Engineer: The target is the resuscitation-promoting factor core lysozyme-like domain-containing protein from Adineta steineri, possibly just one domain of it: MSLDKFLAAIRSKESSNNYKAQNSHSSASGAYQFIDKTWKSLGGSAAHAKDADSNEQDKIAVQWATHLLKKYNNDYHKAARAWNQGEPVAERDSNAGKAYADDVIQRMNK

The starting design is a 65-residue minibinder: QYTKEELLEMLIESSIESIKYAYENEDEEDDGDGGANNFSPMSPPEVVKQAIEDIIYLIKLLKKQ

Backbone model:
């Protein structure tokens, strides 16, 4: 199923499947590298994604991926660009996050 | 890997938590005019609407697969 493959691709690219990962330049943490504001808005129980167990991190990722795919009419490439760059940037600049999304799509096809 | 039923359950559960968060923090929306680089805030009713639409969307997506 493509949603499952998408989440696995994001997780492997963002953190190499490390549910405790911390970005050195932002609040992004956990397997999916959610920043704290996004994590809390999606119902995350802990202050940082990395502080939640893997089941909760996966659950929050399902919510976010479903939102992006619905918004972009099942366009996984654009959803990946938005994951990387944020929705406003991905929507106004079709080249923003292109390399990231190309890699996500390649990972989905493995 | 998650089954179709597990994915739906996960979406419903996390949507409940995001709705609870929205209502618990709705007074944080009173002066969001100064926020640079912010996630676009949604009112609690808008969060509910999005959650329902996303759940319906996932159901349709999973039926096609």
């Amino acid at each position: 199923m493509s949603l499952d493959k998408f989440l696995a691709a994001i997780r492997s690219k963002e953190s190499s499947n490390n549910y405790k990962a911390q970005n050195s330049h932002s609040s992004a943490s956990g397997a999916y590298q959610f920043i704290d504001k996004t994590w809390k808005s999606l119902g995350g129980s802990a202050a940082h994604a990395k502080d939640a167990d893997s089941n909760e991190q996966d659950k929050i990722a399902v919510q976010w991926a479903t939102h992006l795919l619905k918004k972009y009419n099942n366009d996984y490439h654009k959803a990946a660009r938005a994951w990387n760059q944020g929705e406003p940037v991905a929507e106004r600049d079709s080249n923003a996050g292109k390399a990231y999304a190309d890699d996500v799509i390649q990972r989905m096809n493995k | 890997q998650y089954t179709k039923e597990e994915l739906l359950e996960m979406l419903i559960e996390s949507s409940i938590e995001s709705i609870k968060y929205a209502y618990e923090n709705e007074d944080e929306e009173d002066d969001g005019d100064g926020g640079a680089n912010n996630f676009s805030p949604m009112s609690p009713p808008e969060v509910v609407k999005q959650a329902i639409e996303d759940i319906i969307y996932l159901i349709k997506l999973l039926k096609k697969q």

Analyst: All the structures and binding effects here are computed, not measured, and may be mistaken.

Engineer: Is D33E in the binder expected to be affinity-enhancing or affinity-reducing?

Analyst: Expected to be neither. D33 sits in the binder's long loop, between its two helices, with no lasting contact. Glutamate keeps the charge and reaches one carbon farther, forming a hydrogen bond to the target's S27, while the binder's F39 picks up a contact with the target's T38. These additions bring no clear benefit, so the starting design remains the running best.

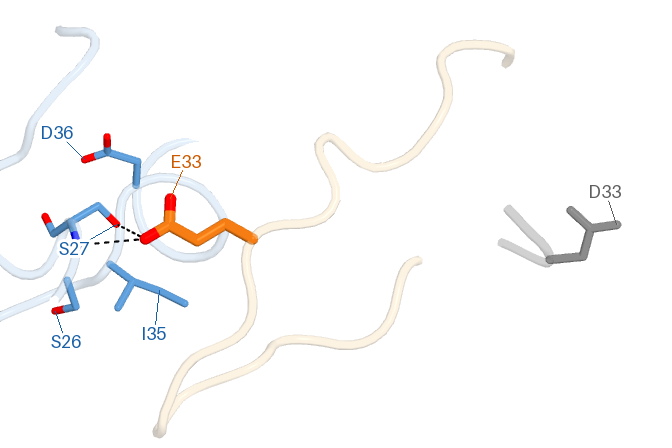
D33E near the target's S26, S27, I35 and D36, with the old binder laid onto the new pose, the old side chain gray, the new one orange and target residues blue. In every panel, a dashed line is a polar contact in that particular model; the text follows the consensus of the predictions, so the two can differ.

Engineer: Would D31E hurt how this binder sticks to the target?

Analyst: No, likely no real effect in the prediction. Position 31 is in the same loop, and neither aspartate nor glutamate holds on to the target from there. A swap that preserves charge and touches nothing probably has little to alter. D31 stays.

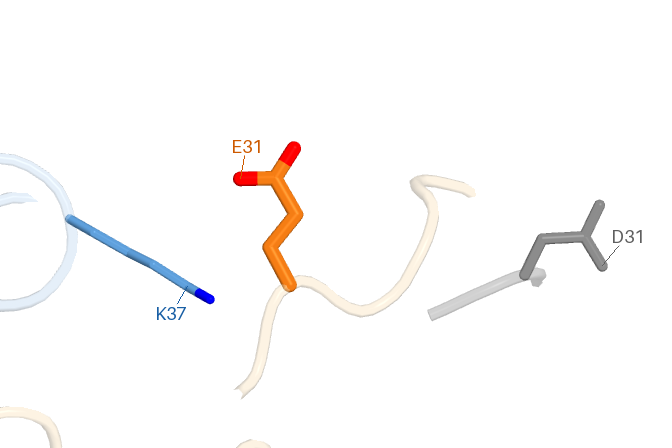
D31E and the target's K37, with the old binder laid onto the new pose.

Engineer: Say we engineered E13G into the binder. Gain, loss, or no real change in binding?

Analyst: A predicted loss. E13, on the first helix, lies against the target's K59 and forms a salt bridge with it. Glycine has no side chain to do either job, and its flexibility tends to weaken helices, so both effects may contribute. The binder's N37 and F39 gain contacts with the target's F34 and K37, respectively, but that does not make up the difference. The running best keeps E13.

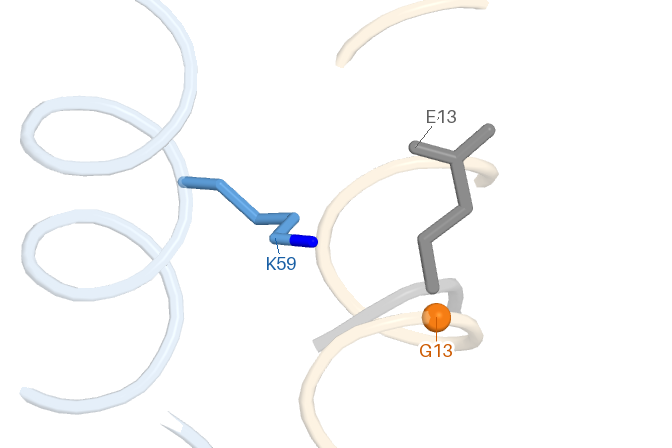
E13G and the target's K59.

Engineer: Should K4I raise affinity or lower it?

Analyst: It is expected to lower it. Position 4 is near the start of the first helix, and neither lysine nor isoleucine makes a stable contact with the target, so the contacts don't explain this result. K4 is retained.

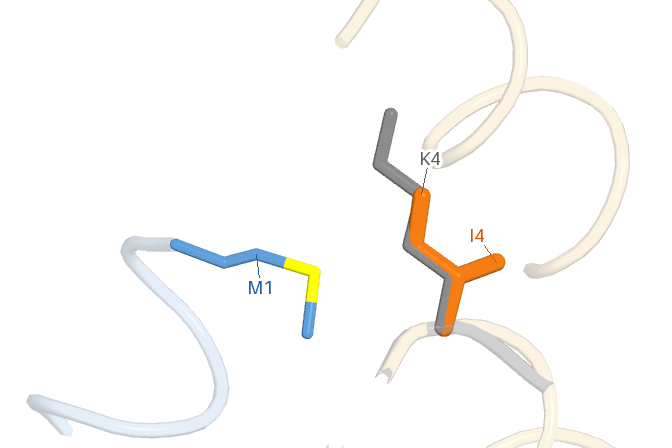
K4I and the target's M1.

Engineer: Would S14W weaken the binder's hold?

Analyst: Yes, it's predicted to hurt badly. S14, on the first helix, nestles against the target's K59 and Q63 and hydrogen-bonds to Q63 through both its side chain and its backbone. With tryptophan there, the prediction cannot place the binder reliably. The likely reading is that a bulky double ring has no room where the helix lies so close to the target. The change is dropped.

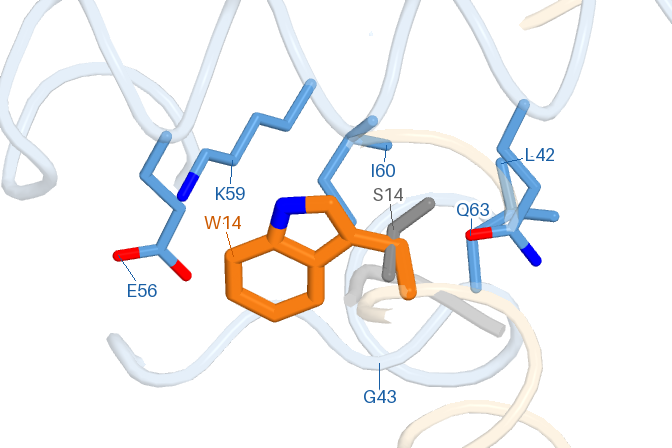
S14W amid the target's L42, G43, E56, K59, I60 and Q63.

Engineer: Suppose we put in S18D. Gain, loss, or no real change?

Analyst: A large predicted loss. S18 is one helical turn beyond S14, where it touches the target's L42 and also hydrogen-bonds to Q63. The aspartate version has no dependable bound arrangement. Aspartate is only a little larger, but it may force a charge against a greasy leucine, at the cost of shedding its surrounding water. S18 stays.

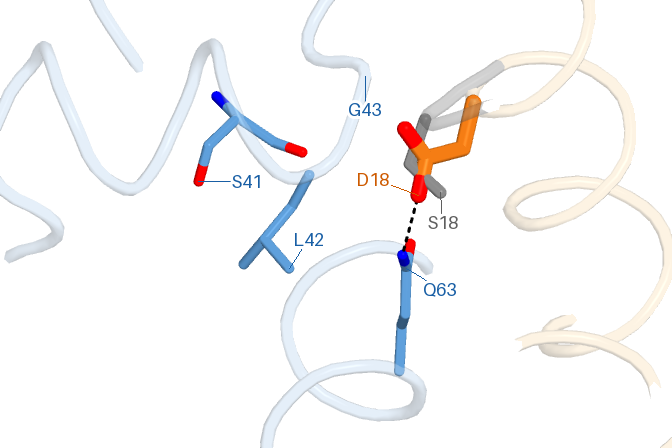
S18D beside the target's S41, L42, G43 and Q63.

Engineer: Is F39M expected to enhance affinity or reduce it?

Analyst: Expected to enhance it. In the long loop, F39 rests on the target's S41 and W64. Methionine keeps W64 and trades S41 for T38 and L42, so a flexible hydrophobic chain may fit this patch better than a rigid ring. Nearby, the binder's N37 gains hydrogen bonds to the backbone of the target's Q33 and I35, and settles against F34. The binder's S14 loses its backbone hydrogen bond to Q63 but keeps the one from its side chain. F39M goes into the running best.

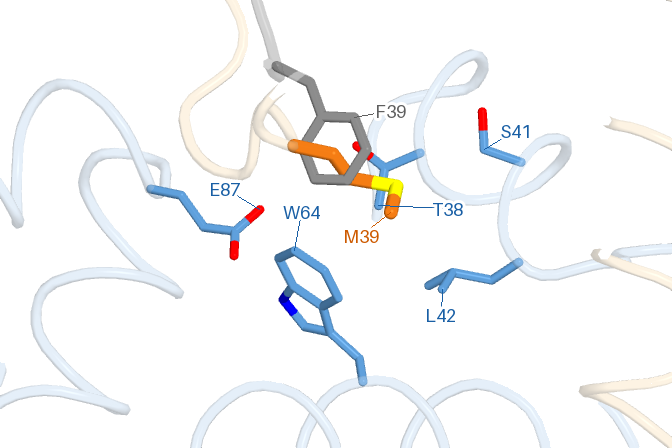
F39M among the target's T38, S41, L42, W64 and E87, with the old binder laid onto the new pose.

Engineer: With that in place, would S14Q hurt binding?

Analyst: Yes, it's predicted to hurt a great deal. Glutamine still touches the target's K59 and Q63, and it adds I60 and a hydrogen bond to the backbone of L42, but serine's hydrogen bond to Q63 disappears. Elsewhere, the binder's M10 gains the target's V62, while its E17 and S40 lose G43 and E87. The longer side chain may be nudging the binder out of position, so that new local contacts come at the expense of the overall fit. The running best keeps serine.

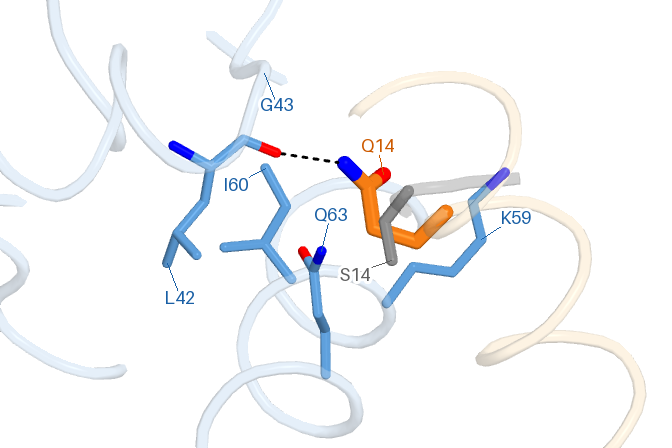
S14Q with the target's L42, G43, K59, I60 and Q63.

Engineer: Say we used S14H instead. Gain, loss, or no real change?

Analyst: A heavy loss, as predicted here. In place of serine's close fit against the target's K59 and Q63, histidine leaves no trustworthy model of the complex. Tryptophan, glutamine and histidine can all form hydrogen bonds, yet all are larger than serine and all fare far worse. That points to space as the constraint, and S14 stays.

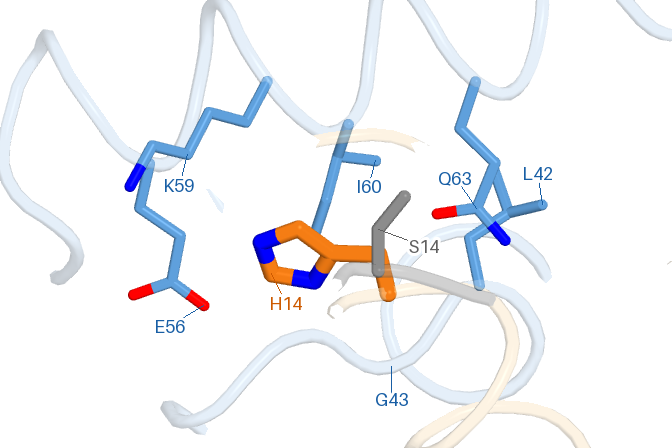
S14H amid the target's L42, G43, E56, K59, I60 and Q63.

Engineer: Are D33E and N38S together expected to be affinity-enhancing or affinity-reducing?

Analyst: Expected to be enhancing. Both are in the long loop. In the running best, D33 by now hydrogen-bonds to the target's S27 and touches I35, whereas E33 has no persistent contact in this model. N38 makes a backbone-to-backbone hydrogen bond with the target's E87, and serine preserves it. The contacts don't account for the improvement. D33E alone was neutral, but that was before F39M, and N38S has no step of its own, so neither can take the credit. Both are carried forward.

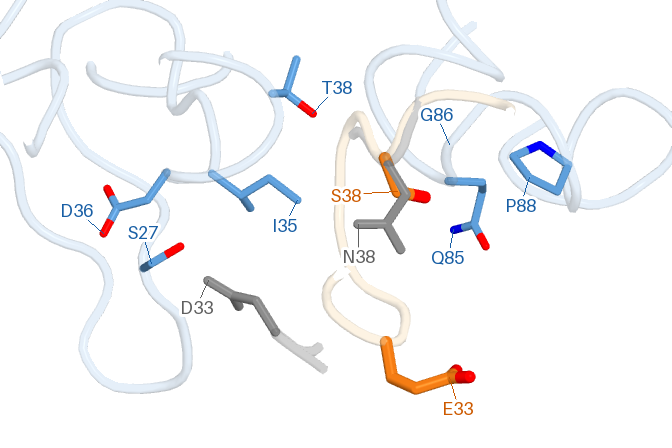
N38S and D33E near the target's S27, I35, D36, T38, Q85, G86 and P88.

Engineer: Would S38E combined with Y57Q hurt how the binder sticks?

Analyst: Yes, the pair is predicted to hurt. E38 keeps the backbone bond to the target's E87 and adds a contact with P88. On the second helix, Y57 lies against the target's L69 and K70 and hydrogen-bonds to N74. Glutamine retains K70 and N74 but exchanges L69 for T66. Other contacts fall away too: the binder's S14 no longer packs against Q63, S18 loses its hydrogen bond to Q63, and E53 loses its salt bridge to K70.

Removing the broad aromatic ring could loosen the fit, and so could adding a negative charge near the target's E87. This step cannot separate the two, and neither change is kept.

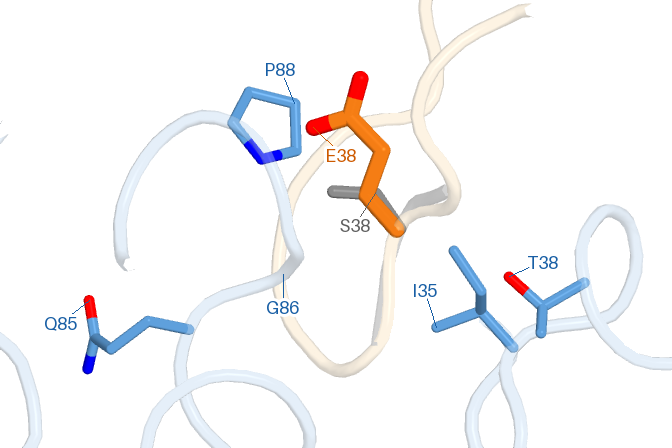
S38E near the target's I35, T38, Q85, G86 and P88.

Engineer: Say we engineered in D30L. Gain, loss, or no real change?

Analyst: No real change is predicted. D30, in the long loop, only grazes the target's K37 in this model, and leucine finds no lasting partner. The binder's Y57 picks up the target's T66, with no evident payoff. The aspartate seems to contribute little, and a hydrophobic replacement has nothing to bury itself against. D30 stays.

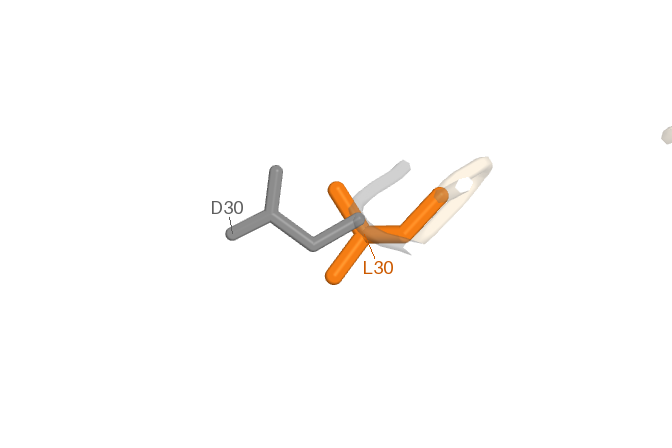
D30L, with no target residue close enough to be drawn.

Engineer: Is L61Y expected to strengthen binding or weaken it?

Analyst: Expected to strengthen it. L61, near the end of the second helix, has no regular contact with the target. Tyrosine reaches the target's N-terminus, laying its ring against M1 and L3 and hydrogen-bonding to the backbone of S2 and L3. A hydrophobic ring with a polar tip seems well matched to a patch that offers both greasy side chains and available backbone groups. The binder's Y57 also gains packing against the target's T66 and N74, while its L62 lets go of M1. L61Y joins the running best.

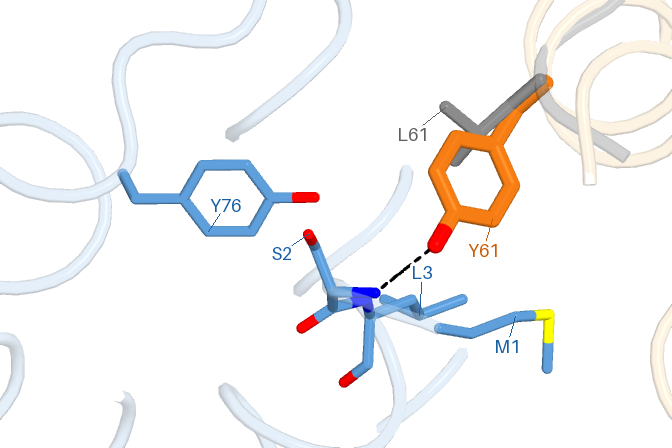
L61Y with the target's M1, S2, L3 and Y76.

Engineer: Would Y2I hurt the interaction?

Analyst: Yes, it's predicted to hurt severely. Y2, just ahead of the first helix, hydrogen-bonds to the target's N55 and D58 and also leans on D58. Isoleucine keeps none of this. It is shorter and has no hydroxyl, which probably leaves it unable to engage this polar patch. Y2 is retained.

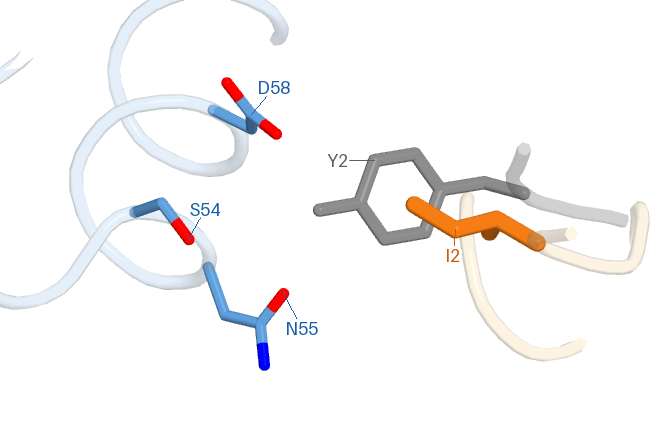
Y2I beside the target's S54, N55 and D58.

Engineer: Suppose we made S38K. Gain, loss, or no real change?

Analyst: No real change, by the prediction. Lysine keeps the backbone hydrogen bond to the target's E87, as asparagine, serine and glutamate do, which makes sense for a bond that uses no side chain. The binder's E28 gains a salt bridge to the target's K37, and its N37 touches W64, without a net benefit. The running best keeps S38.

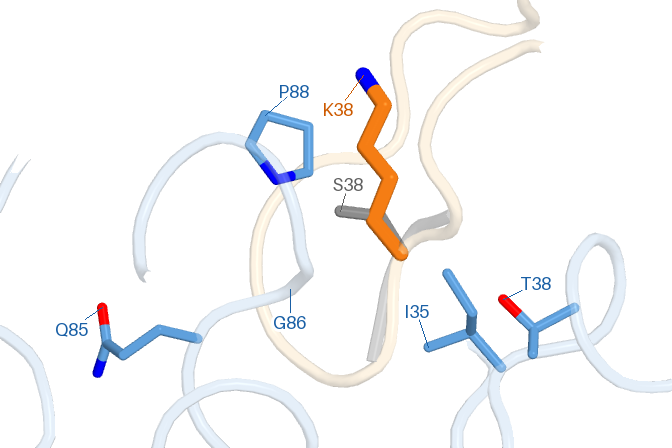
S38K near the target's I35, T38, Q85, G86 and P88.

Engineer: Is Y21D together with L58N expected to be affinity-enhancing or affinity-reducing?

Analyst: Expected to be strongly reducing. Y21, on the first helix, covers the target's K40 and S41, while L58, on the second, just brushes L3 and T66. With both replaced, no convincing bound structure emerges. Aspartate lacks tyrosine's broad surface, asparagine lacks leucine's hydrophobicity, and both are less comfortable in helices. Either or both could be responsible, and both are discarded.

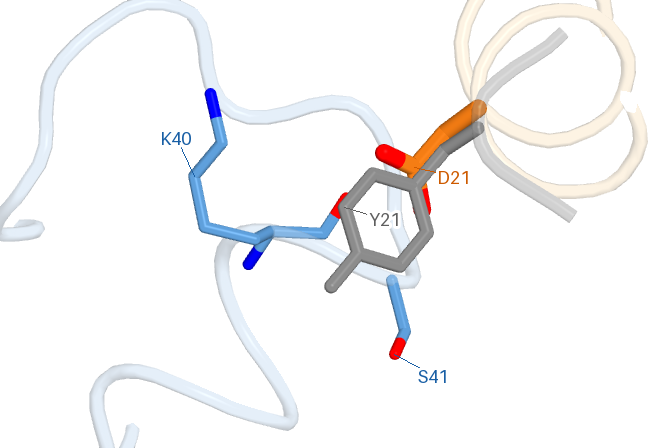
Y21D beside the target's K40 and S41.

Engineer: Would D30E with L58A hurt binding?

Analyst: Yes, they're predicted to hurt a lot. In the current running best, D30 forms a salt bridge with the target's K37, which E30 hardly reaches. Alanine at 58 gives up leucine's light touch on the target's L3 and T66. The binder's L11 gains T66, but Y61 loses both its packing and its hydrogen bond with L3, and Q65 loses M1.

Since D30L was tolerated earlier, one suspicion is that L58 supports the end of the second helix against the target. However, D30L came before L61Y, and L58 is never changed alone, so this remains an inference. Neither change is kept.

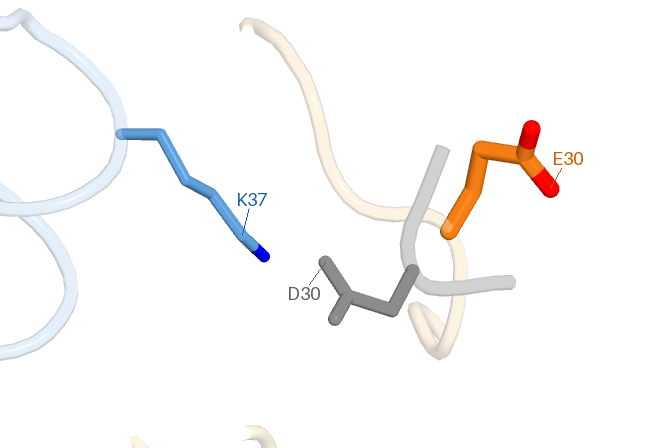
D30E and the target's K37.

Engineer: Which design is best overall, and what does this target want from a binder?

Analyst: The best carries D33E, N38S, F39M and L61Y, and it is predicted to bind far better than the start, with a confidently modelled interface: QYTKEELLEMLIESSIESIKYAYENEDEEDDGEGGANSMSPMSPPEVVKQAIEDIIYLIKYLKKQ

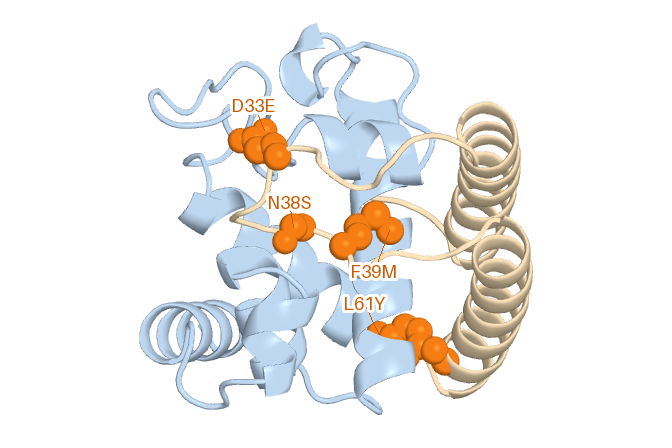
The final complex, with the target pale blue, the binder pale orange and the side chains that differ from the start as orange spheres.

Analyst: Along the binder's first helix, the predictions favor small, neutral serines at 14 and 18, both hydrogen-bonding to the target's Q63, and a glutamate at 13 to pair with K59. They favor tyrosines toward both ends of the binder: Y2 for the target's N55 and D58, and Y61 for M1, S2 and L3. In the loop, they prefer a flexible hydrophobic methionine at 39 against the target's T38, L42 and W64, supported by N37's hydrogen bonds and the backbone link from position 38 to E87. E33 and S38 are favored as a pair, and in the final model E33 does reach the target's S27 and I35.

The binder's Y21, Y57 and L58 look worth preserving, though the evidence comes only from paired changes, and K4 is preferred to isoleucine for reasons the contacts don't reveal. Loop positions 30, 31 and 38 each tolerate a single substitution. Above all, the predictions argue against bulk at 14, aspartate at 18, glycine at 13 and a purely hydrophobic isoleucine at 2.